Researcher: The target is a RING-type E3 ubiquitin transferase from Asteraceae, or possibly one domain of it: MGKRRRRTSSSSTSSSPSSSSSTNTSSPCSDTMQQLDAQLLFGIMLAALSNHELGATSEGTLVIQKALDHLLLSLLSKSPNSVMQSQQTLHIPLISLLPVLLNSKCSVVACSGLETVGAASLFSIEMNEQIASDGEIVKGLITAVTSSRRSVAMAACNALLDLLTTSVGRCKLLEFSAIDNLMFLNLHHLQFP

The starting design is a 63-residue minibinder: MRRYRRFRTLKGRFRLLMIRLLEIKLEYLYERKKAAAGDSAASRRYESQIEEISRILESFKRQ

In silico complex, binder last:
């Protein structure tokens, strides 16, 4: 039996021979896509971020989350080659995605974006400076601290703390009046338990 | 740096963030006051700001 691949695990195979009949596309995320996962995953993420109806579906949210997990793992690995490869596969600067992620109504997406901000700011001084100098990102971070979504607010605090690890990040956050904004918001939003 | 892991509640993490921001602001103000050592109202204004920020910082540290 040429295809005897242990049907228990079968098939698993992972080998996806032509025997998969409705092989193509109609399958949910087939094994065939594993080898190009990052390229396809990032492409679908960008489409879902550009089309609110698509991005709001559970499938769109899941793709965005998986793509961000891939980027986050690259940053946390502290591997310059892995990060460079992920940015090349993405085809746009990672920094340009961050404002869209931070403004997401989906807490999972917003938290993943905030974690990405923190990881990127710790990955290199260059990324830290780019993030800290981006007014839309910094405004999004400060706003997210006041979010009624507790996980988002906590992730925002963590991202700001990560940004403050360099002298450029510190200077830029002072220039954005982060203290005044957070002090005012603390009086009105974070006084619950 | 993982210091903020010890502050697992939102309130604790916000407190840590404010402490760090206020400490950084104080460092900036001390440098500005030193640069304004030629006397003048500027040096007095920085000293007033240092006193205010220090008071706020201590209130966060006592929480």
């Amino acid at each position: 039996m040429g295809k005897r691949r242990r049907r228990t695990s079968s098939s698993s195979t992972s080998s996806s021979p032509s025997s998969s009949s409705s092989t193509n596309t109609s399958s949910p995320c087939s094994d065939t896509m594993q080898q190009l996962d990052a390229q396809l995953l990032f492409g679908i993420m960008l489409a879902a971020l550009s089309n609110h109806e698509l991005g709001a579906t559970s499938e769109g949210t899941l793709v965005i989350q998986k793509a961000l997990d891939h980027l986050l793992l690259s940053l946390l690995s502290k591997s310059p080659n892995s990060v460079m490869q992920s940015q090349q596969t993405l085809h746009i600067p990672l920094i340009s995605l961050l404002p869209v992620l931070l403004n997401s109504k989906c807490s999972v997406v917003a938290c993943s974006g905030l974690e990405t901000v923190g990881a990127a700011s710790l990955f290199s001084i260059e990324m830290n400076e780019q993030i800290a100098s981006d007014g839309e990102i910094v405004k999004g971070l400060i706003t997210a601290v006041t979010s009624s979504r507790r996980s988002v607010a906590m992730a925002a605090c963590n991202a700001l703390l990560d940004l403050l690890t360099t002298s450029v990040g510190r200077c830029k956050l002072l220039e954005f009046s982060a203290i005044d904004n957070l002090m005012f918001l603390n009086l009105h939003h974070l006084q619950f338990p | 740096m993982r210091r903020y892991r010890r502050f697992r509640t939102l309130k604790g993490r916000f407190r840590l963030l404010m402490i760090r921001l206020l400490e950084i602001k104080l460092e900036y103000l001390y440098e500005r006051k030193k640069a304004a050592a030629g006397d003048s109202a500027a040096s007095r204004r920085y000293e007033s700001q240092i006193e205010e920020i220090s008071r706020i910082l201590e209130s966060f540290k006592r929480q």

Where does it sit?

Modeller: Mainly its first helix lies across a helical surface of the target, which includes Met154, Cys157, Leu161, Leu164, Leu174, Ile179, Leu182 and Met183, along with the polar Asn158, Asp162 and Arg170. All the structures and binding effects we discuss are computed, and none is measured.

Researcher: The first mutation is Leu16→Val, where the binder's leucine touches the target's Leu161. How does it fare?

Modeller: It is about level with the starting design by the score, so it is not kept. Valine still reaches Leu161, which suggests that a smaller hydrophobic group is enough for this contact.

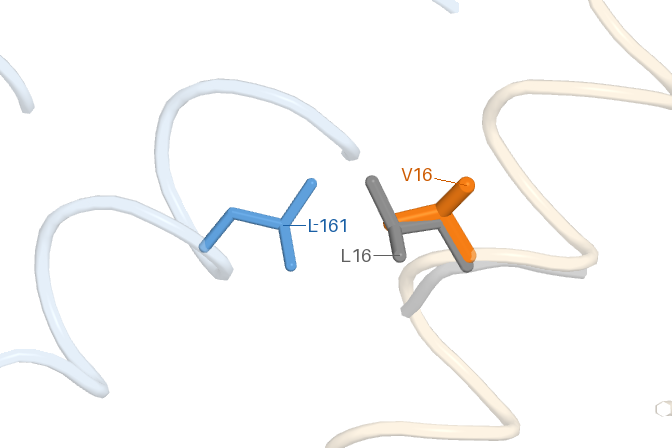
Leu16→Val beside the target's Leu161, with the old side chain gray, the new one orange and target residues blue. Only one of the repeated predictions is pictured each time, with dashes for its possible hydrogen bonds; the text follows the consensus of the predictions, so the two can differ.

Researcher: What about Tyr4→Ile with Arg20→Phe? The binder's loop residue Tyr4 touches the target's Asn158 and Leu161 and hydrogen-bonds to Asp162. Its Arg20 rests on Leu161, near the like charge of the target's Arg170.

Modeller: This variant is expected to be a far weaker binder, and it has no reliable placement on the target. Isoleucine cannot make tyrosine's hydrogen bond, and phenylalanine removes the charge repulsion but adds a rigid ring. Either mutation could be responsible.

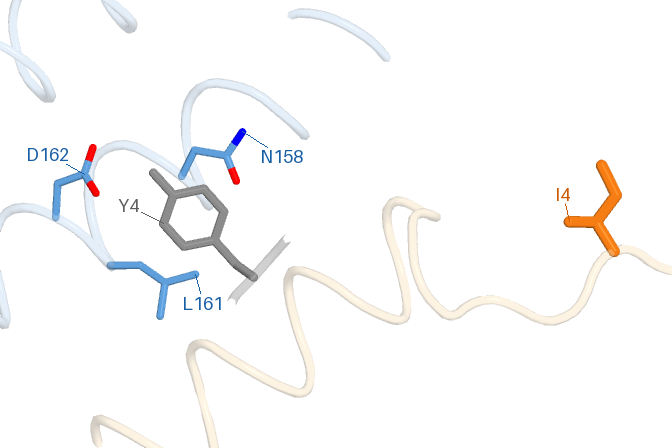
Tyr4→Ile, laid onto the earlier pose, with the target's Asn158, Leu161 and Asp162.

Researcher: The binder's Leu22 lies against the target's Ile179. What does Leu22→Val do?

Modeller: The result is inferior by the score. Valine touches the target's Met183 instead. The binder's Lys25 loses Leu174 and Ile179 and its Phe60 loses Met183, while new contacts form with the target's Phe192 and Asn186. The shorter side chain seems to let the binder settle differently.

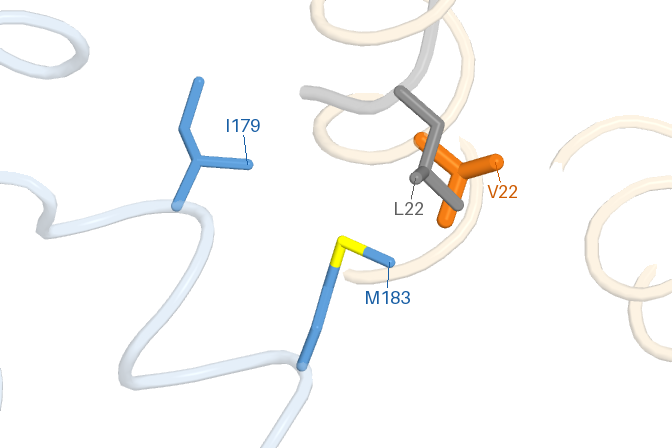
Leu22→Val with the target's Ile179 and Met183.

Researcher: And Leu21→Gln with Ile24→Asp? The binder's Leu21 meets the target's Leu164 and Ile179, and its Ile24 meets Leu164, Arg170 and Leu174.

Modeller: Predicted binding is much weaker, with no dependable pose. Aspartate might in principle pair with Arg170, but both mutations bring polar groups to a largely hydrophobic patch. Stripping water from them is probably costly, though their effects cannot be separated.

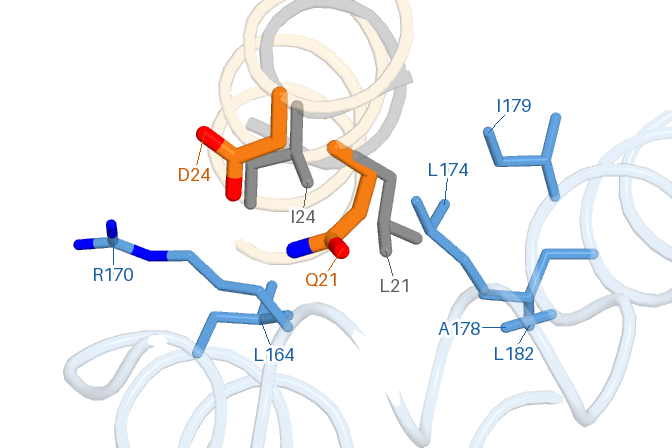
Leu21→Gln and Ile24→Asp, laid onto the earlier pose, near the target's Leu164, Arg170, Leu174 and Ile179.

Researcher: Another variant combines Leu10→Glu with Leu21→Asn. The binder's Leu10 touches the target's Arg150, Ala153 and Met154, while Leu21 covers Leu164 and Ile179.

Modeller: It is far inferior to the running best by the score, and its position on the target is uncertain. Two hydrophobic contacts turn polar at once. Whatever attraction glutamate has for Arg150 apparently cannot make up for that.

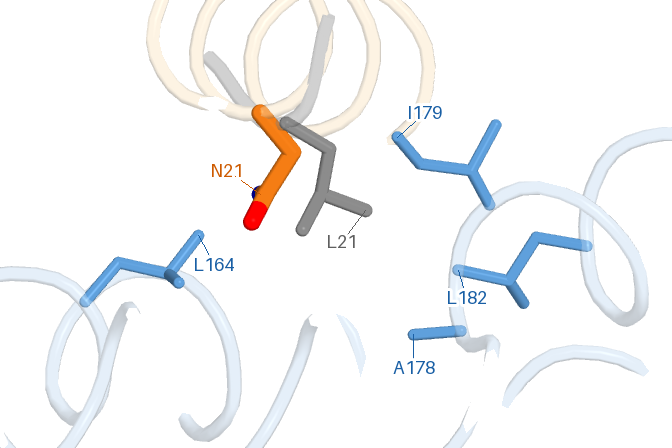
Leu21→Asn, laid onto the earlier pose, among the target's Leu164, Ala178, Ile179 and Leu182.

Researcher: What if Ile24→Asp comes with Tyr28→Leu? The binder's Ile24 touches the target's Leu164, Arg170 and Leu174, and its Tyr28 also leans on Leu174.

Modeller: Expect a much weaker binder, again without a trustworthy pose. Asp24 is now common to two poor variants, so a charge next to those leucines is a reasonable suspect. It has not appeared alone, however.

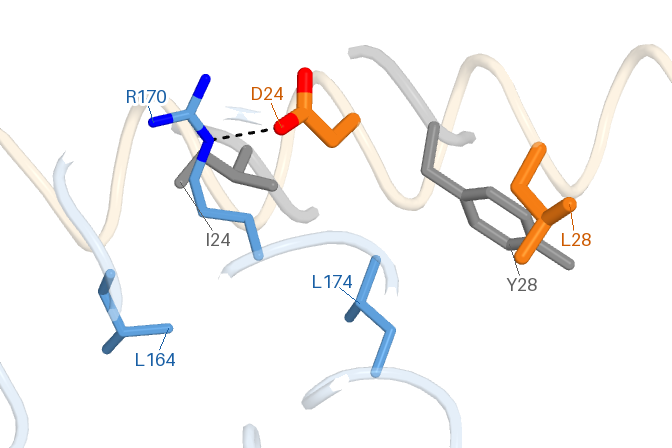
Ile24→Asp and Tyr28→Leu with the target's Leu164, Arg170 and Leu174.

Researcher: Take Leu10→Lys by itself, replacing the leucine that faces the target's Arg150, Ala153 and Met154.

Modeller: That one mutation makes the design far inferior by the score, and no clear binding arrangement emerges. Lysine would bring a positive charge toward Arg150 and onto nonpolar surface. Together with the glutamate variant, this suggests that binder position 10 needs a hydrophobic side chain.

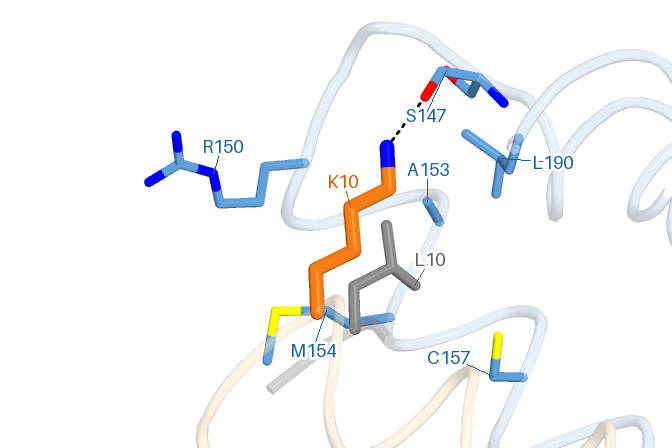
Leu10→Lys near the target's Arg150, Ala153, Met154 and Cys157.

Researcher: The binder's Arg13 runs along the target's Met154 and Cys157 and hydrogen-bonds to Asn158. How does Arg13→Met compare?

Modeller: It is predicted to be a weaker binder. Methionine touches all three residues but loses the hydrogen bond, and the binder's Arg5 bonds to Asn158 instead. The binder's Tyr4, Phe14 and Ile24 each lose a contact too. Arginine probably suits this spot by offering both a nonpolar stem and a polar tip.

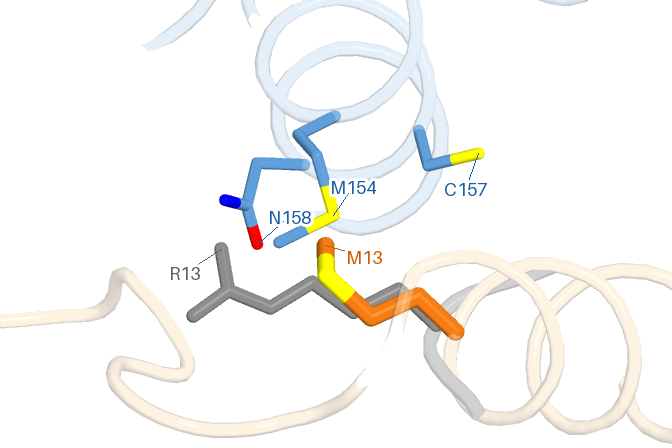
Arg13→Met with the target's Met154, Cys157 and Asn158.

Researcher: Now Tyr4→Trp with Leu10→Phe. The binder's tyrosine engages the target's Asn158, Leu161 and Asp162, and its leucine Arg150, Ala153 and Met154.

Modeller: The pair is roughly tied with the running best by the score, so the starting design stays. Trp4 keeps only Leu161, giving up the hydrogen bond to Asp162. Phe10 leaves Arg150, keeps Ala153 and Met154, and adds the target's Val145 and Cys157. A loss and a gain may be cancelling.

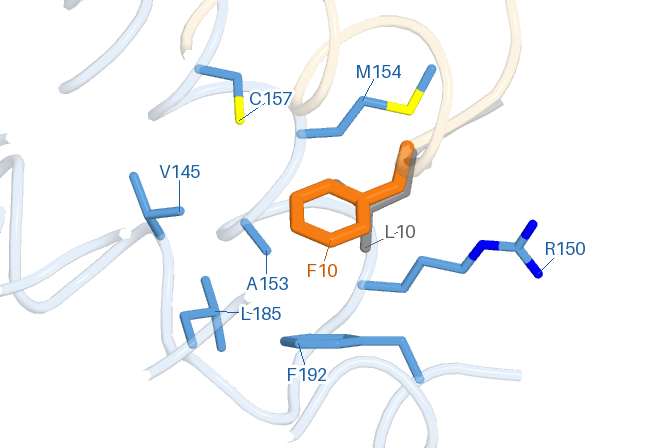
Leu10→Phe with the target's Val145, Arg150, Ala153, Met154 and Cys157.

Researcher: What about Leu17→Met with Leu21→Met? The binder's Leu17 sits among the target's Cys157, Leu160, Leu161 and Leu182, and its Leu21 against Leu164 and Ile179.

Modeller: A far weaker binder is predicted, and the model cannot place it with confidence. Methionine is hydrophobic too, but unbranched and more flexible. At least one of these central positions seems to depend on leucine's shape.

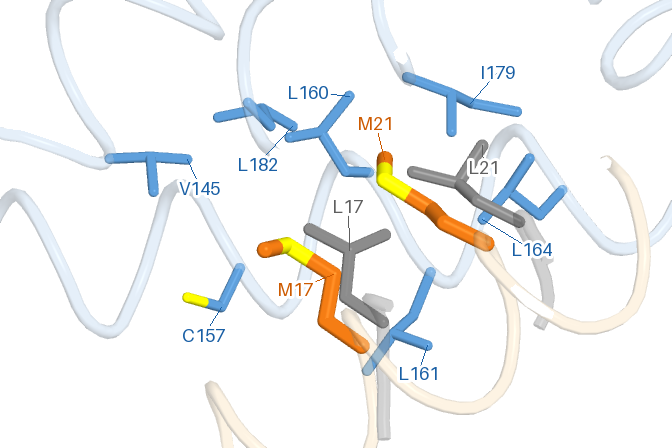
Leu17→Met and Leu21→Met with the target's Cys157, Leu160, Leu161, Leu164, Ile179 and Leu182.

Researcher: The binder's Lys25 stretches across the target's Leu174 and Ile179. What happens with Lys25→Arg?

Modeller: By the score it is far inferior, and no convincing pose remains. The charge is unchanged, so perhaps arginine's broad tip fits less well. The contacts do not explain a drop this large.

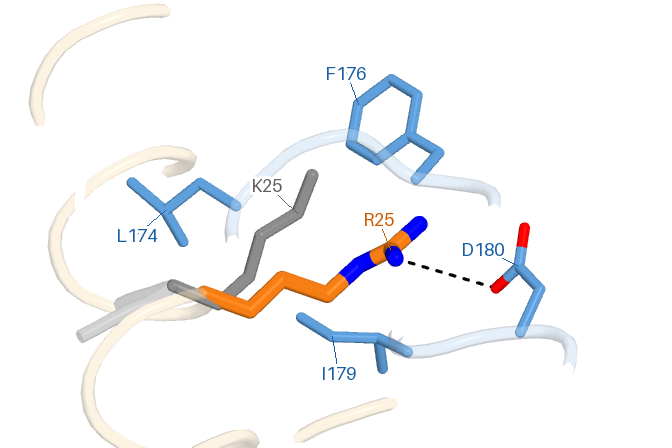
Lys25→Arg with the target's Leu174, Phe176, Ile179 and Asp180.

Researcher: In the binder's second helix, Ile56 only grazes the target's Met183. How does Ile56→Gln do?

Modeller: It is superior by the score and becomes the running best. Glutamine makes fuller contact with Met183. Its longer side chain may reach the methionine while leaving the amide in water, though that small difference may not be the whole explanation.

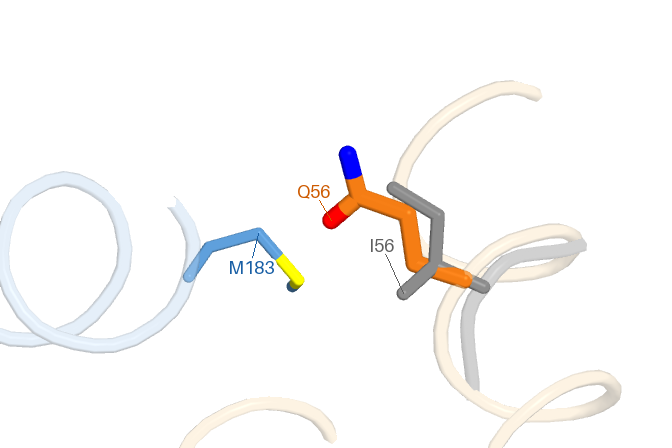
Ile56→Gln beside the target's Met183.

Researcher: In this Gln56 design, the binder's Tyr4 has no consistent contact with the target. What does Tyr4→Trp do alone?

Modeller: The variant is expected to be a weaker binder. Tryptophan does touch the target's Leu161, so gaining a contact is no guarantee of improvement. It may lack tyrosine's option of bonding to Asp162, but the contacts here do not account for the loss.

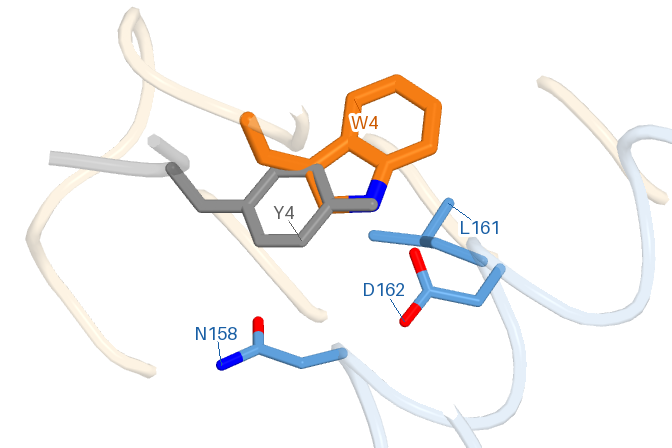
Tyr4→Trp with the target's Asn158, Leu161 and Asp162.

Researcher: And Leu21→Pro, at the binder leucine that meets the target's Leu164 and Ile179?

Modeller: It comes out far inferior by the score, with no settled pose. Proline lacks the backbone hydrogen a helix needs, so it probably distorts the main binding helix as well as removing leucine's contacts.

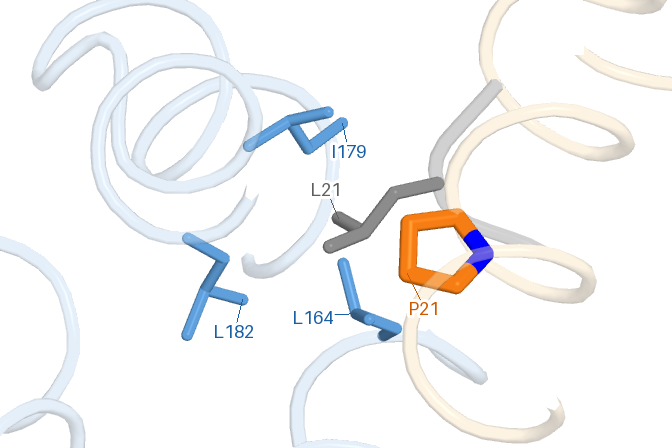
Leu21→Pro with the target's Leu164, Ile179 and Leu182.

Researcher: The binder's Met1 is in a loop and makes no lasting contact with the target. What about Met1→Trp?

Modeller: Binding is predicted to be much weaker. Tryptophan reaches the target's Leu76, outside the main site. Meanwhile the binder's Arg13 loses Cys157, and its Phe14 and Met18 lose Leu182. The new peripheral contact may pull the helix out of its seat.

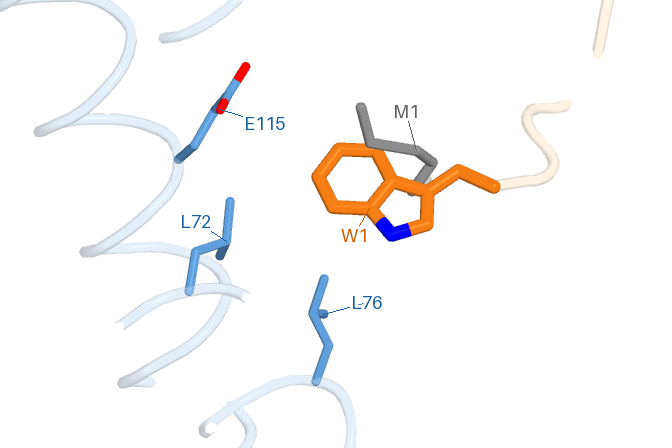
Met1→Trp with the target's Leu72, Leu76 and Glu115.

Researcher: Consider Leu10→Phe with Tyr28→Glu. In the running best, the binder's Leu10 touches the target's Ala153, Met154 and Phe192, and its Tyr28 touches Leu174.

Modeller: This is expected to be a stronger binder, and both mutations join Gln56 in the running best. Phe10 trades Phe192 for Val145 and Cys157 while keeping Ala153 and Met154, and Glu28 still touches Leu174. The ring plausibly fills the hydrophobic patch better, and glutamate may suit the positively charged helix it sits in. Neither is isolated, so the credit belongs to the pair.

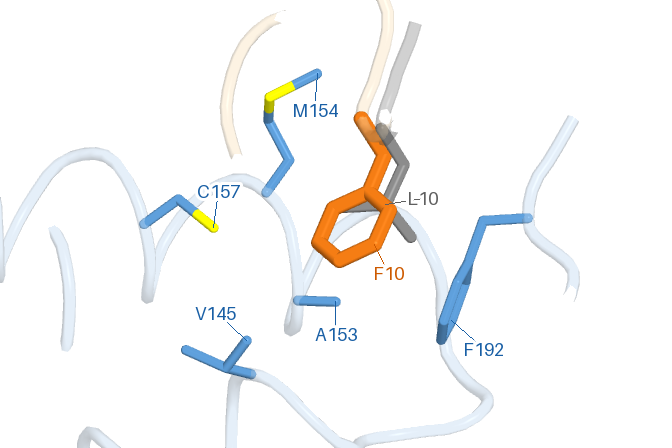
Leu10→Phe with the target's Val145, Ala153, Met154, Cys157 and Phe192.

Researcher: How about Leu16→Tyr with Ile24→Ala? The binder's Leu16 touches the target's Leu161, and its Ile24 touches Leu164, Arg170 and Leu174.

Modeller: The variant is superior by the score, so both are carried forward. Tyr16 keeps Leu161, Ala24 touches only Arg170, and the binder's Tyr4 gains a contact with Asp162. Alanine favors helices and, unlike aspartate, brings no charge near the leucines. Bulk at position 24 seems dispensable here, although either mutation could be driving the gain.

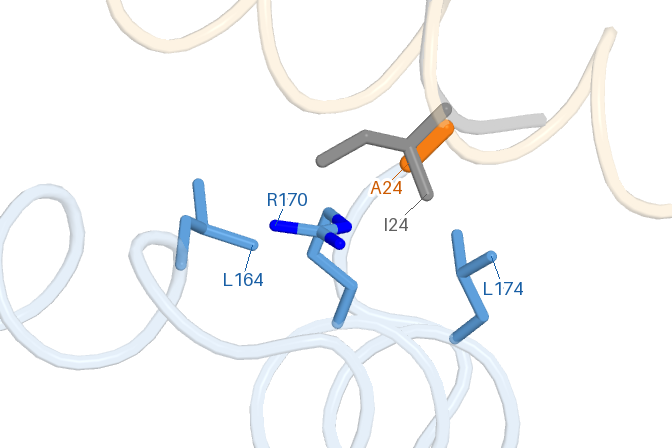
Ile24→Ala with the target's Leu164, Arg170 and Leu174.

Researcher: What about Tyr4→Asn with Met18→Val? The binder's Tyr4 now touches the target's Asn158, Leu161 and Asp162, hydrogen-bonding to the last. Its Met18 spans Leu182 and Met183.

Modeller: The prediction is a weaker binder, so the running best stands. Asn4 has no stable contact with the target, and Val18 keeps only Met183. Both shorter side chains appear to lose reach, and either could explain the decline.

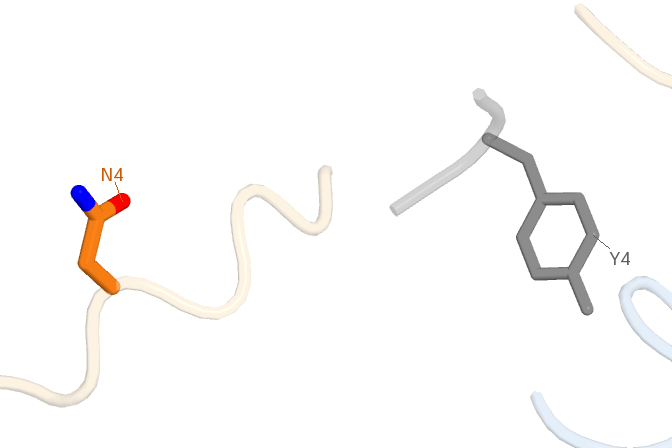
Tyr4→Asn, with the old binder laid onto the new pose and no target residue close enough to draw.

Researcher: Which design is best overall?

Modeller: The one carrying Leu10→Phe, Leu16→Tyr, Ile24→Ala, Tyr28→Glu and Ile56→Gln. It is far superior to the start by the score, and its interface is predicted with confidence, although the contact between its Gln56 and the target's Met183 is no longer evident.

Its sequence is: MRRYRRFRTFKGRFRYLMIRLLEAKLEELYERKKAAAGDSAASRRYESQIEEISRQLESFKRQ

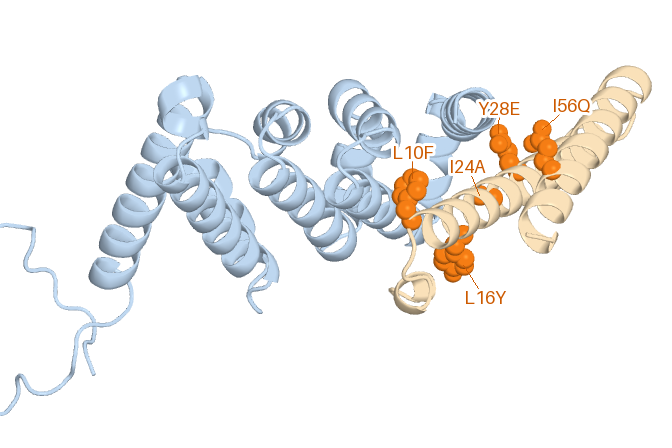
The whole final complex, with the target pale blue, the binder pale orange and the side chains that differ from the start as orange spheres.

Researcher: So what does this target want from a binder?

Modeller: The predictions favor an unbroken helix with a well-fitted hydrophobic face. The binder's Phe10 and Phe14 cover the region around the target's Val145 and Cys157. Its Leu17 and Leu21 sit centrally against Leu160, Leu161, Leu164 and Ile179, while its Met18, Leu22 and Phe60 cover Ile179, Leu182 and Met183.

Around that core, they favor side chains that pair nonpolar contact with a polar tip: the binder's Tyr4 bonding to the target's Asp162, Arg13 to Asn158, Arg20 to the backbone of Leu164, and Lys25 lying over Leu174 and Ile179. The binder's Arg2 adds a salt bridge to Asp162. Positions 16, 24, 28 and 56 have more latitude, with tyrosine, alanine, glutamate and glutamine in the best design.

They disfavor charge at binder position 10, proline at 21, valine at 22, arginine at 25 and tryptophan at 1 or 4. On the weaker evidence of paired mutations, they also argue against polar residues at 21, aspartate at 24 and replacing both central leucines with methionine.